# Shaping a minibinder against a chemotaxis signal transduction protein

The target is a chemotaxis signal transduction protein from Haloarculaceae, or possibly one domain of it. Its binding site spans strands, a short helix and nearby loops, and mixes hydrophobic and charged side chains.

Target sequence: MSLKASDSETQTADEDIQVLEFELDGQRYCVMIAAVMEIVDEEPLTKVPSSGRHVLGVMNLRDETTTIIDPTVVFGVDSTAGDRRIIIFDDDSDEQYGWLVDSVHRVSTFKRSDVEEQADAEAIRGLVNRDEDFLIWVDPSVINGESTTL

Starting binder, 79 residues: SEEEFEELLEELLEYLKEIFGDDLDEDDLYVFYFYDDDGEIVIIVSSPKLGFLAVLYFDKDGRKHIQLFRKKNFRKRRQ

Structure prediction before any mutation:
Amino acid sequence: MSLKASDSETQTADEDIQVLEFELDGQRYCVMIAAVMEIVDEEPLTKVPSSGRHVLGVMNLRDETTTIIDPTVVFGVDSTAGDRRIIIFDDDSDEQYGWLVDSVHRVSTFKRSDVEEQADAEAIRGLVNRDEDFLIWVDPSVINGESTTL
Amino acid sequence: SEEEFEELLEELLEYLKEIFGDDLDEDDLYVFYFYDDDGEIVIIVSSPKLGFLAVLYFDKDGRKHIQLFRKKNFRKRRQ
């Protein structure tokens, strides 16, 4: 009996997840790095009348109109001053979205098995309990899809 | 340091050239970098034209990683 057959099935369920960590209101969040297209510095935005409270405005990025979302409104937290950045996402939407975040911190890896899933929060994929903090894993496509108002 | 960034970026670009060959035009690449909480550099290179994102970073043990994420044809995602 080979450990490889049993380990293979168990190891398939315990994959490495690579993420970009960022901060909102002193709390650490992450998204899958594969969902990120680029990170740009904060810049002035054009406001959009009649958009939701979570929409900060739009910017033109590489000949595309990009909608910039304030995720602190979505998560019910406050923005804090810092070296703010805009994370631009490459999701499966026809529209391009970005998030204004308080700071960007690192690329890191955790095991899928270390994730505590959150059944009541559809945009939150789970929480990763670390020795020093919690890492909140979010799915940007859920949030960005909800921001498409038709 | 600037010298460290330039050496690591060159390494990442050579890695990409081995994969994409003559299709890789450095003028079409978007490069962003920052320093993580440990003071180590993170370099992100993307090409909407070729449909990839590549990341160079250091893990907590100080080991360097280069990862490439290939995306489906980028022009099909645009209207």

All structures here are computer models, and all binding effects are predicted from them rather than measured.

The starting binder meets the target through four strands and their loops. Its Phe34 lies against the target's Leu20, Val104 and Arg106, while its Asp37 and Asp38 form salt bridges with target arginines. Each step makes one mutation in the baseline, meaning the best design so far.

## Step 1: F69T

Does F69T strengthen the binder's hold on the target?

No, predicted binding stays roughly where it was. Phe69, on the binder's fourth strand, rests against the target's Ile33 and Ala34. The smaller threonine reaches only Ala34, and in the shifted pose binder Gln67 meets target Gln18, which may compensate. The baseline keeps phenylalanine.

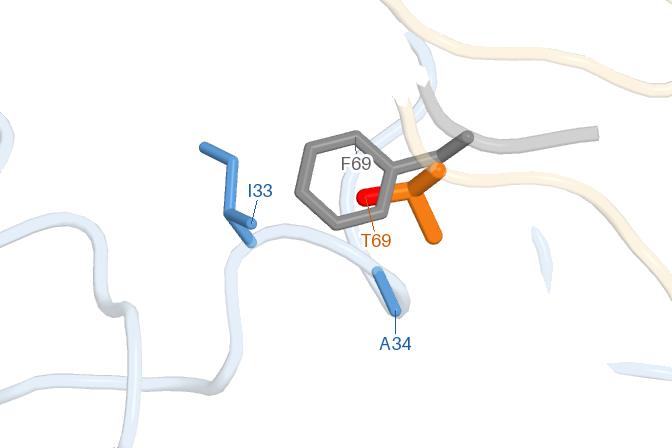
F69T beside the target's Ile33 and Ala34, with the old side chain gray, the new one orange and target residues blue. Only one of the repeated predictions is pictured each time, with dashes for its possible hydrogen bonds; a bond that most other predictions lack is treated as absent in the text.

## Step 2: K71R

Would you expect K71R to make a stronger or weaker binder?

Neither; the prediction is comparable to before. The binder's loop residue Lys71 forms a salt bridge with target Asp90 and a hydrogen bond to the backbone of target Val36. Arginine keeps both and adds a bond to the target's Ala34 backbone, without evident benefit. Lysine stays.

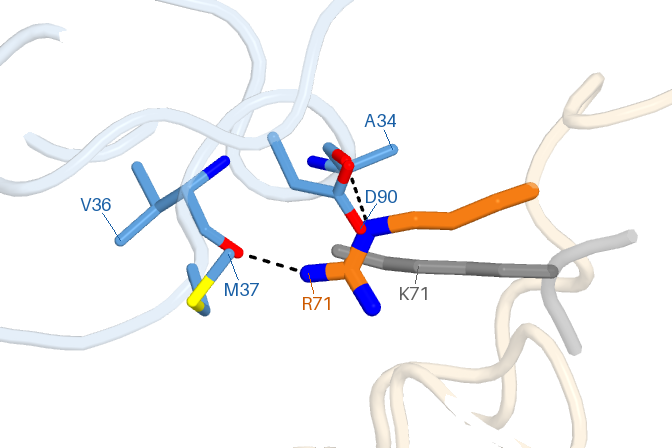
K71R with the target's Ala34, Val36, Met37 and Asp90.

## Step 3: F52P

Does predicted binding rise after F52P?

Yes, it rises sharply. Phe52, on the binder's third strand, has no consistent target contact, whereas proline nestles against the target's Ala34, Met37 and Asp90. The pose shifts: binder Ser46 now lies against target Met37, binder Tyr57 hydrogen-bonds to target Gln18 and Thr109, and binder Lys71 stops packing against Asp90.

Proline's compact ring restricts the backbone and may help the two surfaces settle together. F52P enters the baseline.

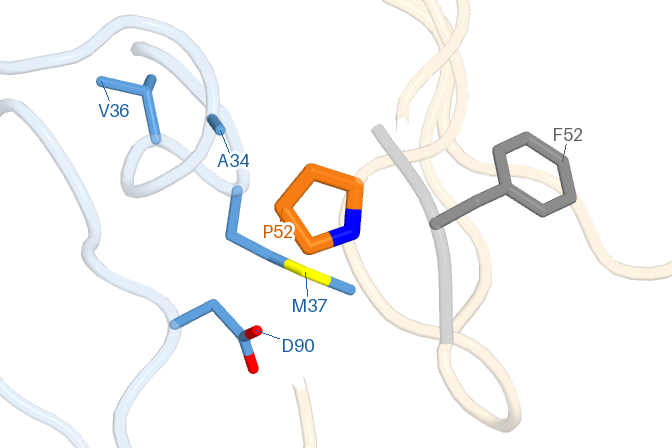
F52P with the target's Ala34, Val36, Met37 and Asp90, the old binder laid onto the new pose.

## Step 4: P52A

How does P52A fare against the baseline?

It fares far worse in the prediction. The binder's Pro52 fits against the target's Ala34, Met37 and Asp90, but with alanine no reliable binding pose emerges. Small size alone is apparently not enough, so proline's ring shape or rigidity probably matters. Proline stays.

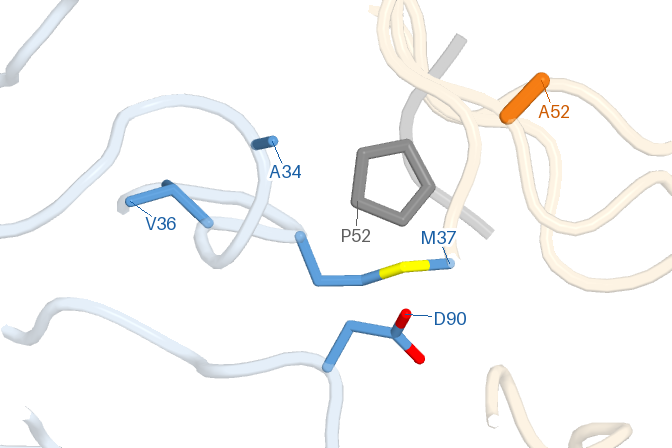
P52A with the target's Ala34, Val36, Met37 and Asp90, the variant laid onto the earlier design's pose.

## Step 5: D37S

Does D37S tighten the binder's grip?

No, predicted binding gets much weaker. The binder's loop residue Asp37 forms a salt bridge with target Arg28 and both hydrogen-bonds to and lies against target His105. Serine retains only the backbone-to-backbone bond with His105. As the pose shifts, binder Phe34 leaves target Arg106, and binder Phe32 moves from target Ile39 to Glu38.

Short, neutral serine cannot pair with arginine as a carboxylate does, which likely loosens an anchor. The baseline keeps aspartate.

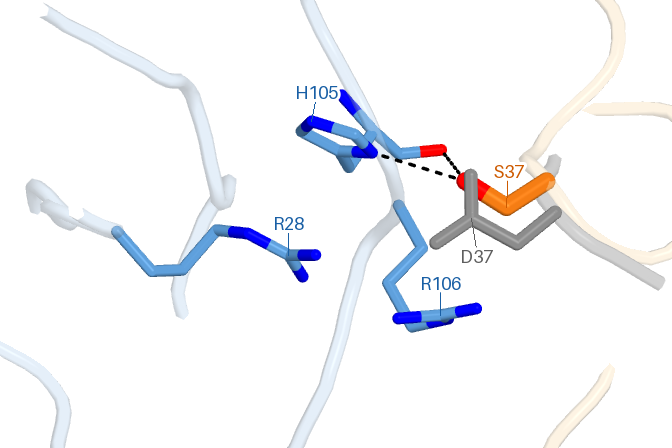
D37S with the target's Arg28, His105 and Arg106.

## Step 6: Q67V

With Q67V, would you call the binder stronger or weaker?

Stronger, by prediction. Gln67, on the binder's fourth strand, touches and hydrogen-bonds to target Gln18. Valine keeps only the packing. Binder Tyr57 also loses its bond to Gln18, while binder Pro52 gains contact with target Val36.

Valine's branched side chain suits strands and may steady the sheet, while surface hydrogen bonds compete with water and can be worth little. Q67V is carried forward.

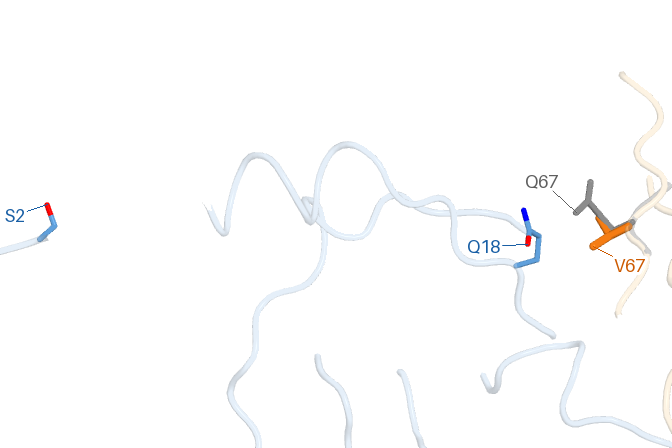
Q67V with the target's Ser2 and Gln18.

## Step 7: V55Y

Determine whether predicted binding rises after V55Y.

No, it falls steeply. Val55, on the binder's third strand, sits against target Ile33. Tyrosine reaches target Val107 as well, but the pose shifts. Binder Pro52 loses the target's Val36 and Met37, and binder Tyr57 loses its hydrogen bond to target Thr109. The bulky ring probably wedges the surfaces apart, so valine stays.

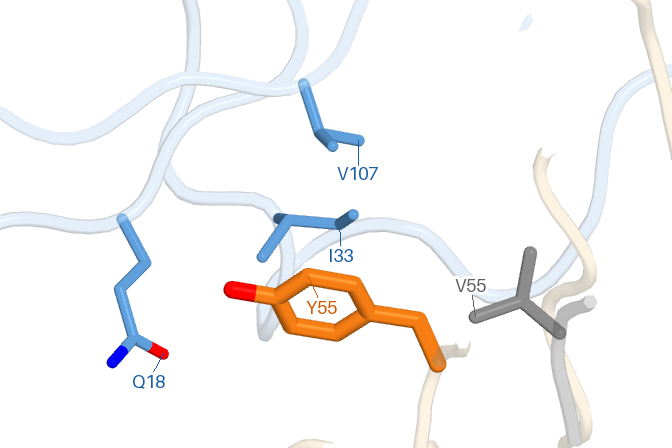
V55Y with the target's Gln18, Ile33 and Val107.

## Step 8: P48R

How does P48R compare with the baseline?

It is predicted to fare about equally. The binder's loop residue Pro48 only grazes target Met37, and arginine finds no lasting partner. A salt bridge between binder Lys71 and target Asp90 appears, without a clear gain. Proline is retained.

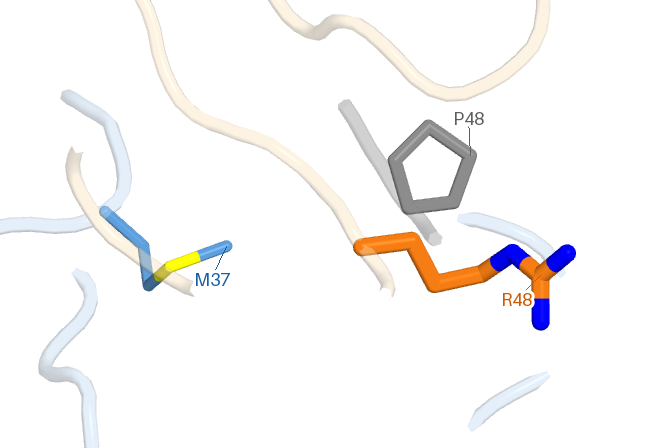
P48R near the target's Met37.

## Step 9: Y57W

Does Y57W strengthen the hold on the target?

No, modelled binding is about the same. Tyr57, on the binder's third strand, covers target Val107 and hydrogen-bonds to target Thr109. Tryptophan keeps Val107 and reaches target Gln18 but loses that bond, while binder Asp37 gains packing against target Arg106. The extra contact may offset the missing hydroxyl. Tyrosine stays.

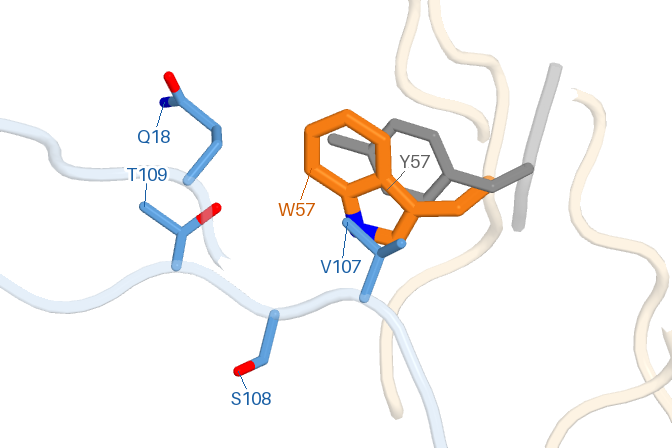
Y57W with the target's Gln18, Val107, Ser108 and Thr109.

## Step 10: Y30M

Would Y30M give a stronger or weaker binder?

Neither; computed binding is comparable. Tyr30, on the binder's first strand, lies against the target's Met37 and Arg62. Flexible methionine keeps only Arg62, suggesting that this contact with Met37 contributes little. The baseline is unchanged.

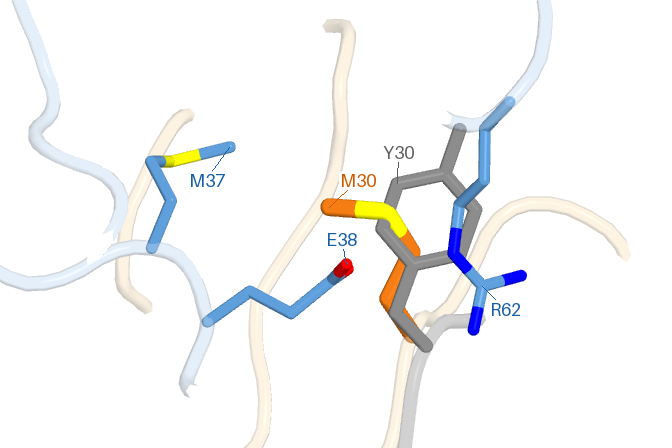
Y30M with the target's Met37, Glu38 and Arg62.

## Step 11: F32S

Does predicted binding rise after F32S?

Yes, it rises. Phe32, on the binder's first strand, leans on target Ile39. Serine keeps that contact, adds target Glu38 and hydrogen-bonds to the Ile39 backbone. Binder Ile44, on the second strand, now meets Ile39 too.

Removing the ring plausibly allows a closer approach, with the small hydroxyl satisfying an exposed backbone group. F32S joins the baseline.

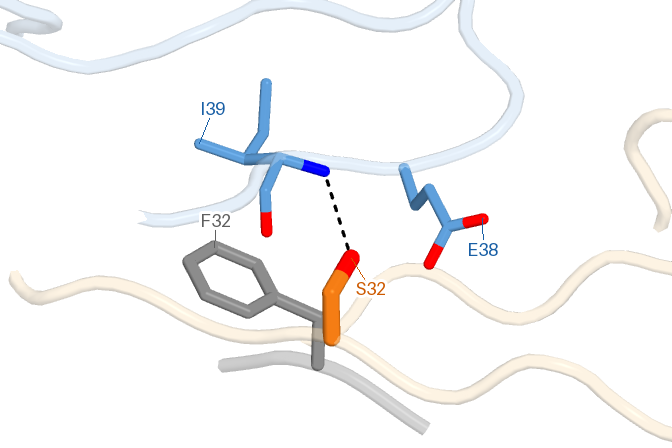
F32S with the target's Glu38 and Ile39.

## Step 12: Y57W

How does Y57W fare against the baseline now that the binder carries Ser32?

It fares about equally in the model. Tryptophan again keeps target Val107 and trades tyrosine's hydrogen bond with target Thr109 for contact with target Gln18, this time with a shift in pose. Either aromatic ring seems adequate, and tyrosine remains.

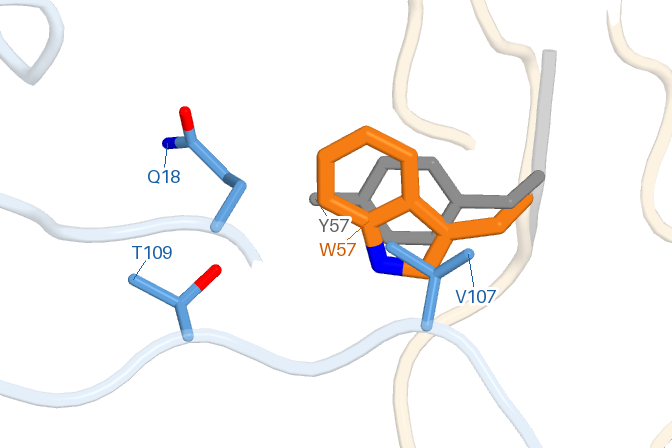
Y57W with the target's Gln18, Val107 and Thr109.

## Step 13: Y30F

Does Y30F improve the binder's grip?

No, predicted binding holds roughly level. The binder's Tyr30 now touches the target's Met37, Glu38 and Arg62, and phenylalanine preserves all three contacts. The hydroxyl appears dispensable, but removing it brings no advantage, so tyrosine stays.

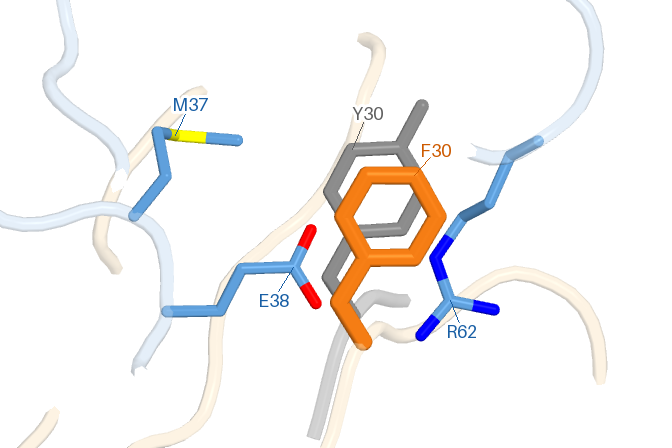
Y30F with the target's Met37, Glu38 and Arg62.

## Step 14: P48R

If P48R is made in the present baseline, is the binder stronger or weaker?

Neither; the prediction is much as before. Proline's glancing contact with target Met37 again gives way to an arginine with no persistent partner. This loop position seems peripheral to the interface, and it keeps proline.

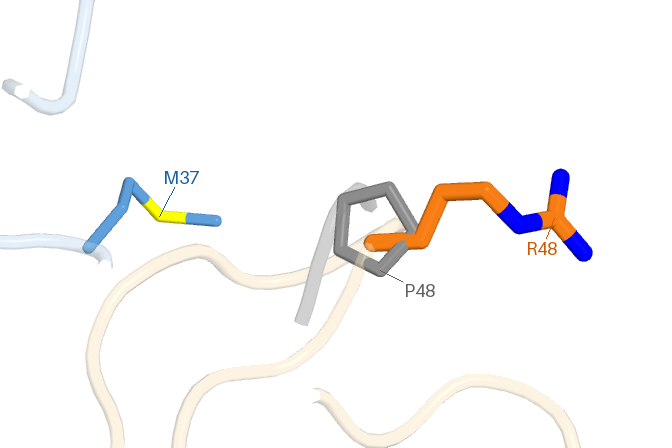
P48R beside the target's Met37.

## Step 15: F69Q

Determine whether computed binding rises after F69Q.

No, it stays flat. Glutamine reaches the target's Ile33 and Ala34 just as phenylalanine does, though binder Pro52 loses contact with target Val36. Together with the threonine variant, this suggests that the target's helix needs no aromatic partner here. The baseline retains Phe69.

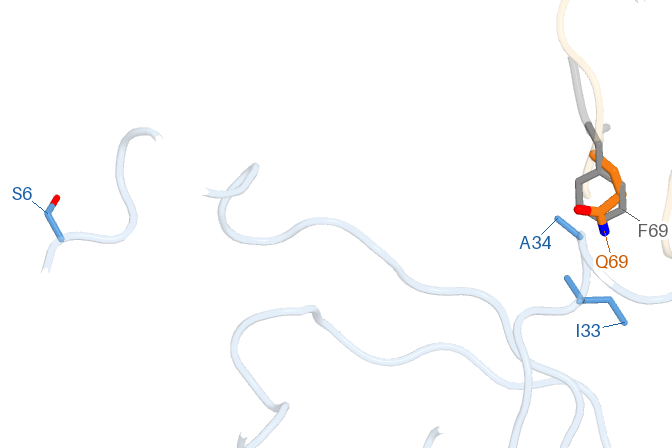
F69Q with the target's Ser6, Ile33 and Ala34.

## Step 16: Y30L

How does Y30L fare compared with the baseline?

It is expected to fare about equally. Leucine gives up tyrosine's contacts with the target's Met37 and Glu38 and keeps Arg62. As with methionine, a nonaromatic side chain against that arginine seems sufficient. The mutation is not adopted.

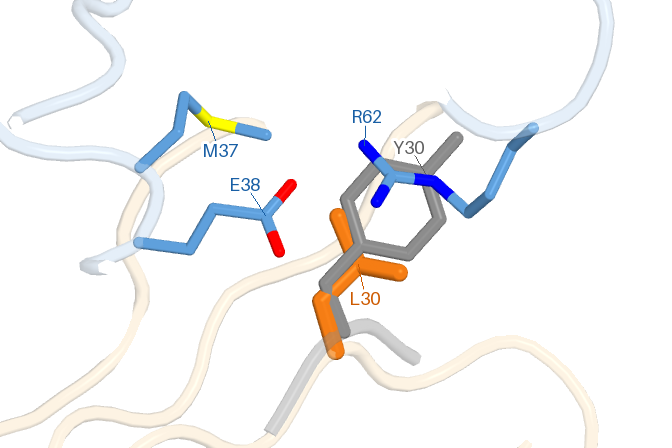
Y30L with the target's Met37, Glu38 and Arg62.

## Step 17: K76E

Does K76E strengthen the binder's hold?

No, predicted binding stays about where it was. The mutation reverses a charge in a loop near the binder's C-terminus, where neither lysine nor glutamate consistently meets the target. The charge is probably too remote to matter, and lysine stays.

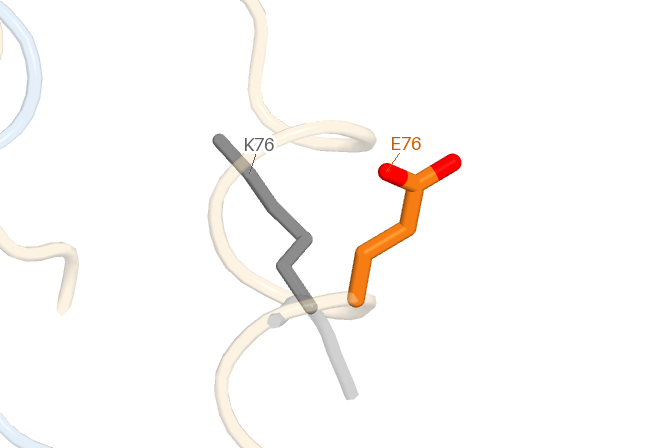
K76E, with no target residue close enough to be drawn.

## Step 18: L68A

Would you expect a stronger or weaker binder from L68A?

Neither; modelled binding is comparable. Position 68 lies on the binder's fourth strand between two interface residues, yet neither leucine nor alanine makes a stable target contact. Side chains alternate faces along a strand, so this one likely points away from the site. Leucine is kept.

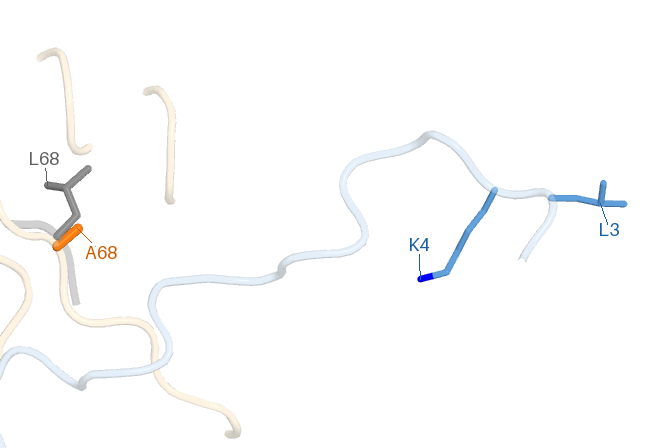
L68A with the target's Leu3 and Lys4.

## Step 19: Y30N

Does predicted binding rise after Y30N?

No, it stays flat. Asparagine loses tyrosine's contact with target Met37 but touches and hydrogen-bonds to the target's Glu38 and Arg62. Those charged groups can also bond with water, which may explain the lack of gain. Tyrosine stays.

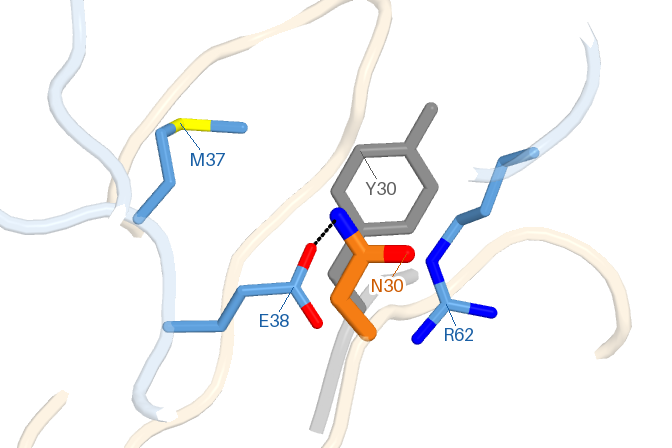
Y30N with the target's Met37, Glu38 and Arg62.

## The final design

The best design carries F52P, Q67V and F32S. It is predicted to bind far better than the starting binder, and its interface is modelled with confidence.

Final sequence: SEEEFEELLEELLEYLKEIFGDDLDEDDLYVSYFYDDDGEIVIIVSSPKLGPLAVLYFDKDGRKHIVLFRKKNFRKRRQ

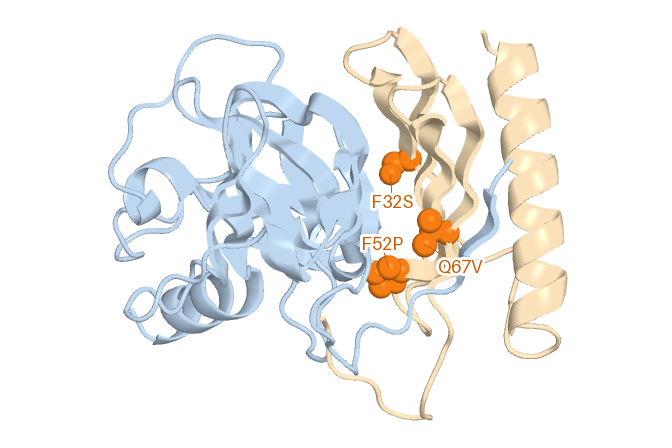
The whole final complex, with the target pale blue, the binder pale orange and the side chains that differ from the start as orange spheres.

## What this target wants from a binder

The predictions favor a close fit built from compact side chains. At binder position 52, they favor proline against the target's Ala34, Val36, Met37 and Asp90. They favor valine at 55 against target Ile33, valine at 67 against target Gln18, and serine at 32, where it can bond to the target's Ile39 backbone.

They also favor an acidic anchor, with binder Asp37 engaging the target's Arg28, His105 and Arg106. The binder's Asp36 and Asp38 meet Arg106 too, and its Phe34 covers the target's Leu20, Ile39, Val104 and Arg106, though no mutation tests those three positions.

Binder position 57 accepts tyrosine or tryptophan over target Val107, and positions 30 and 69 tolerate both aromatic and polar side chains. The mutations tried at 48, 68, 71 and 76 make little predicted difference. What the predictions advise against is a large aromatic residue at 32, 52 or 55, trimming Pro52 to alanine, and giving up the carboxylate at 37.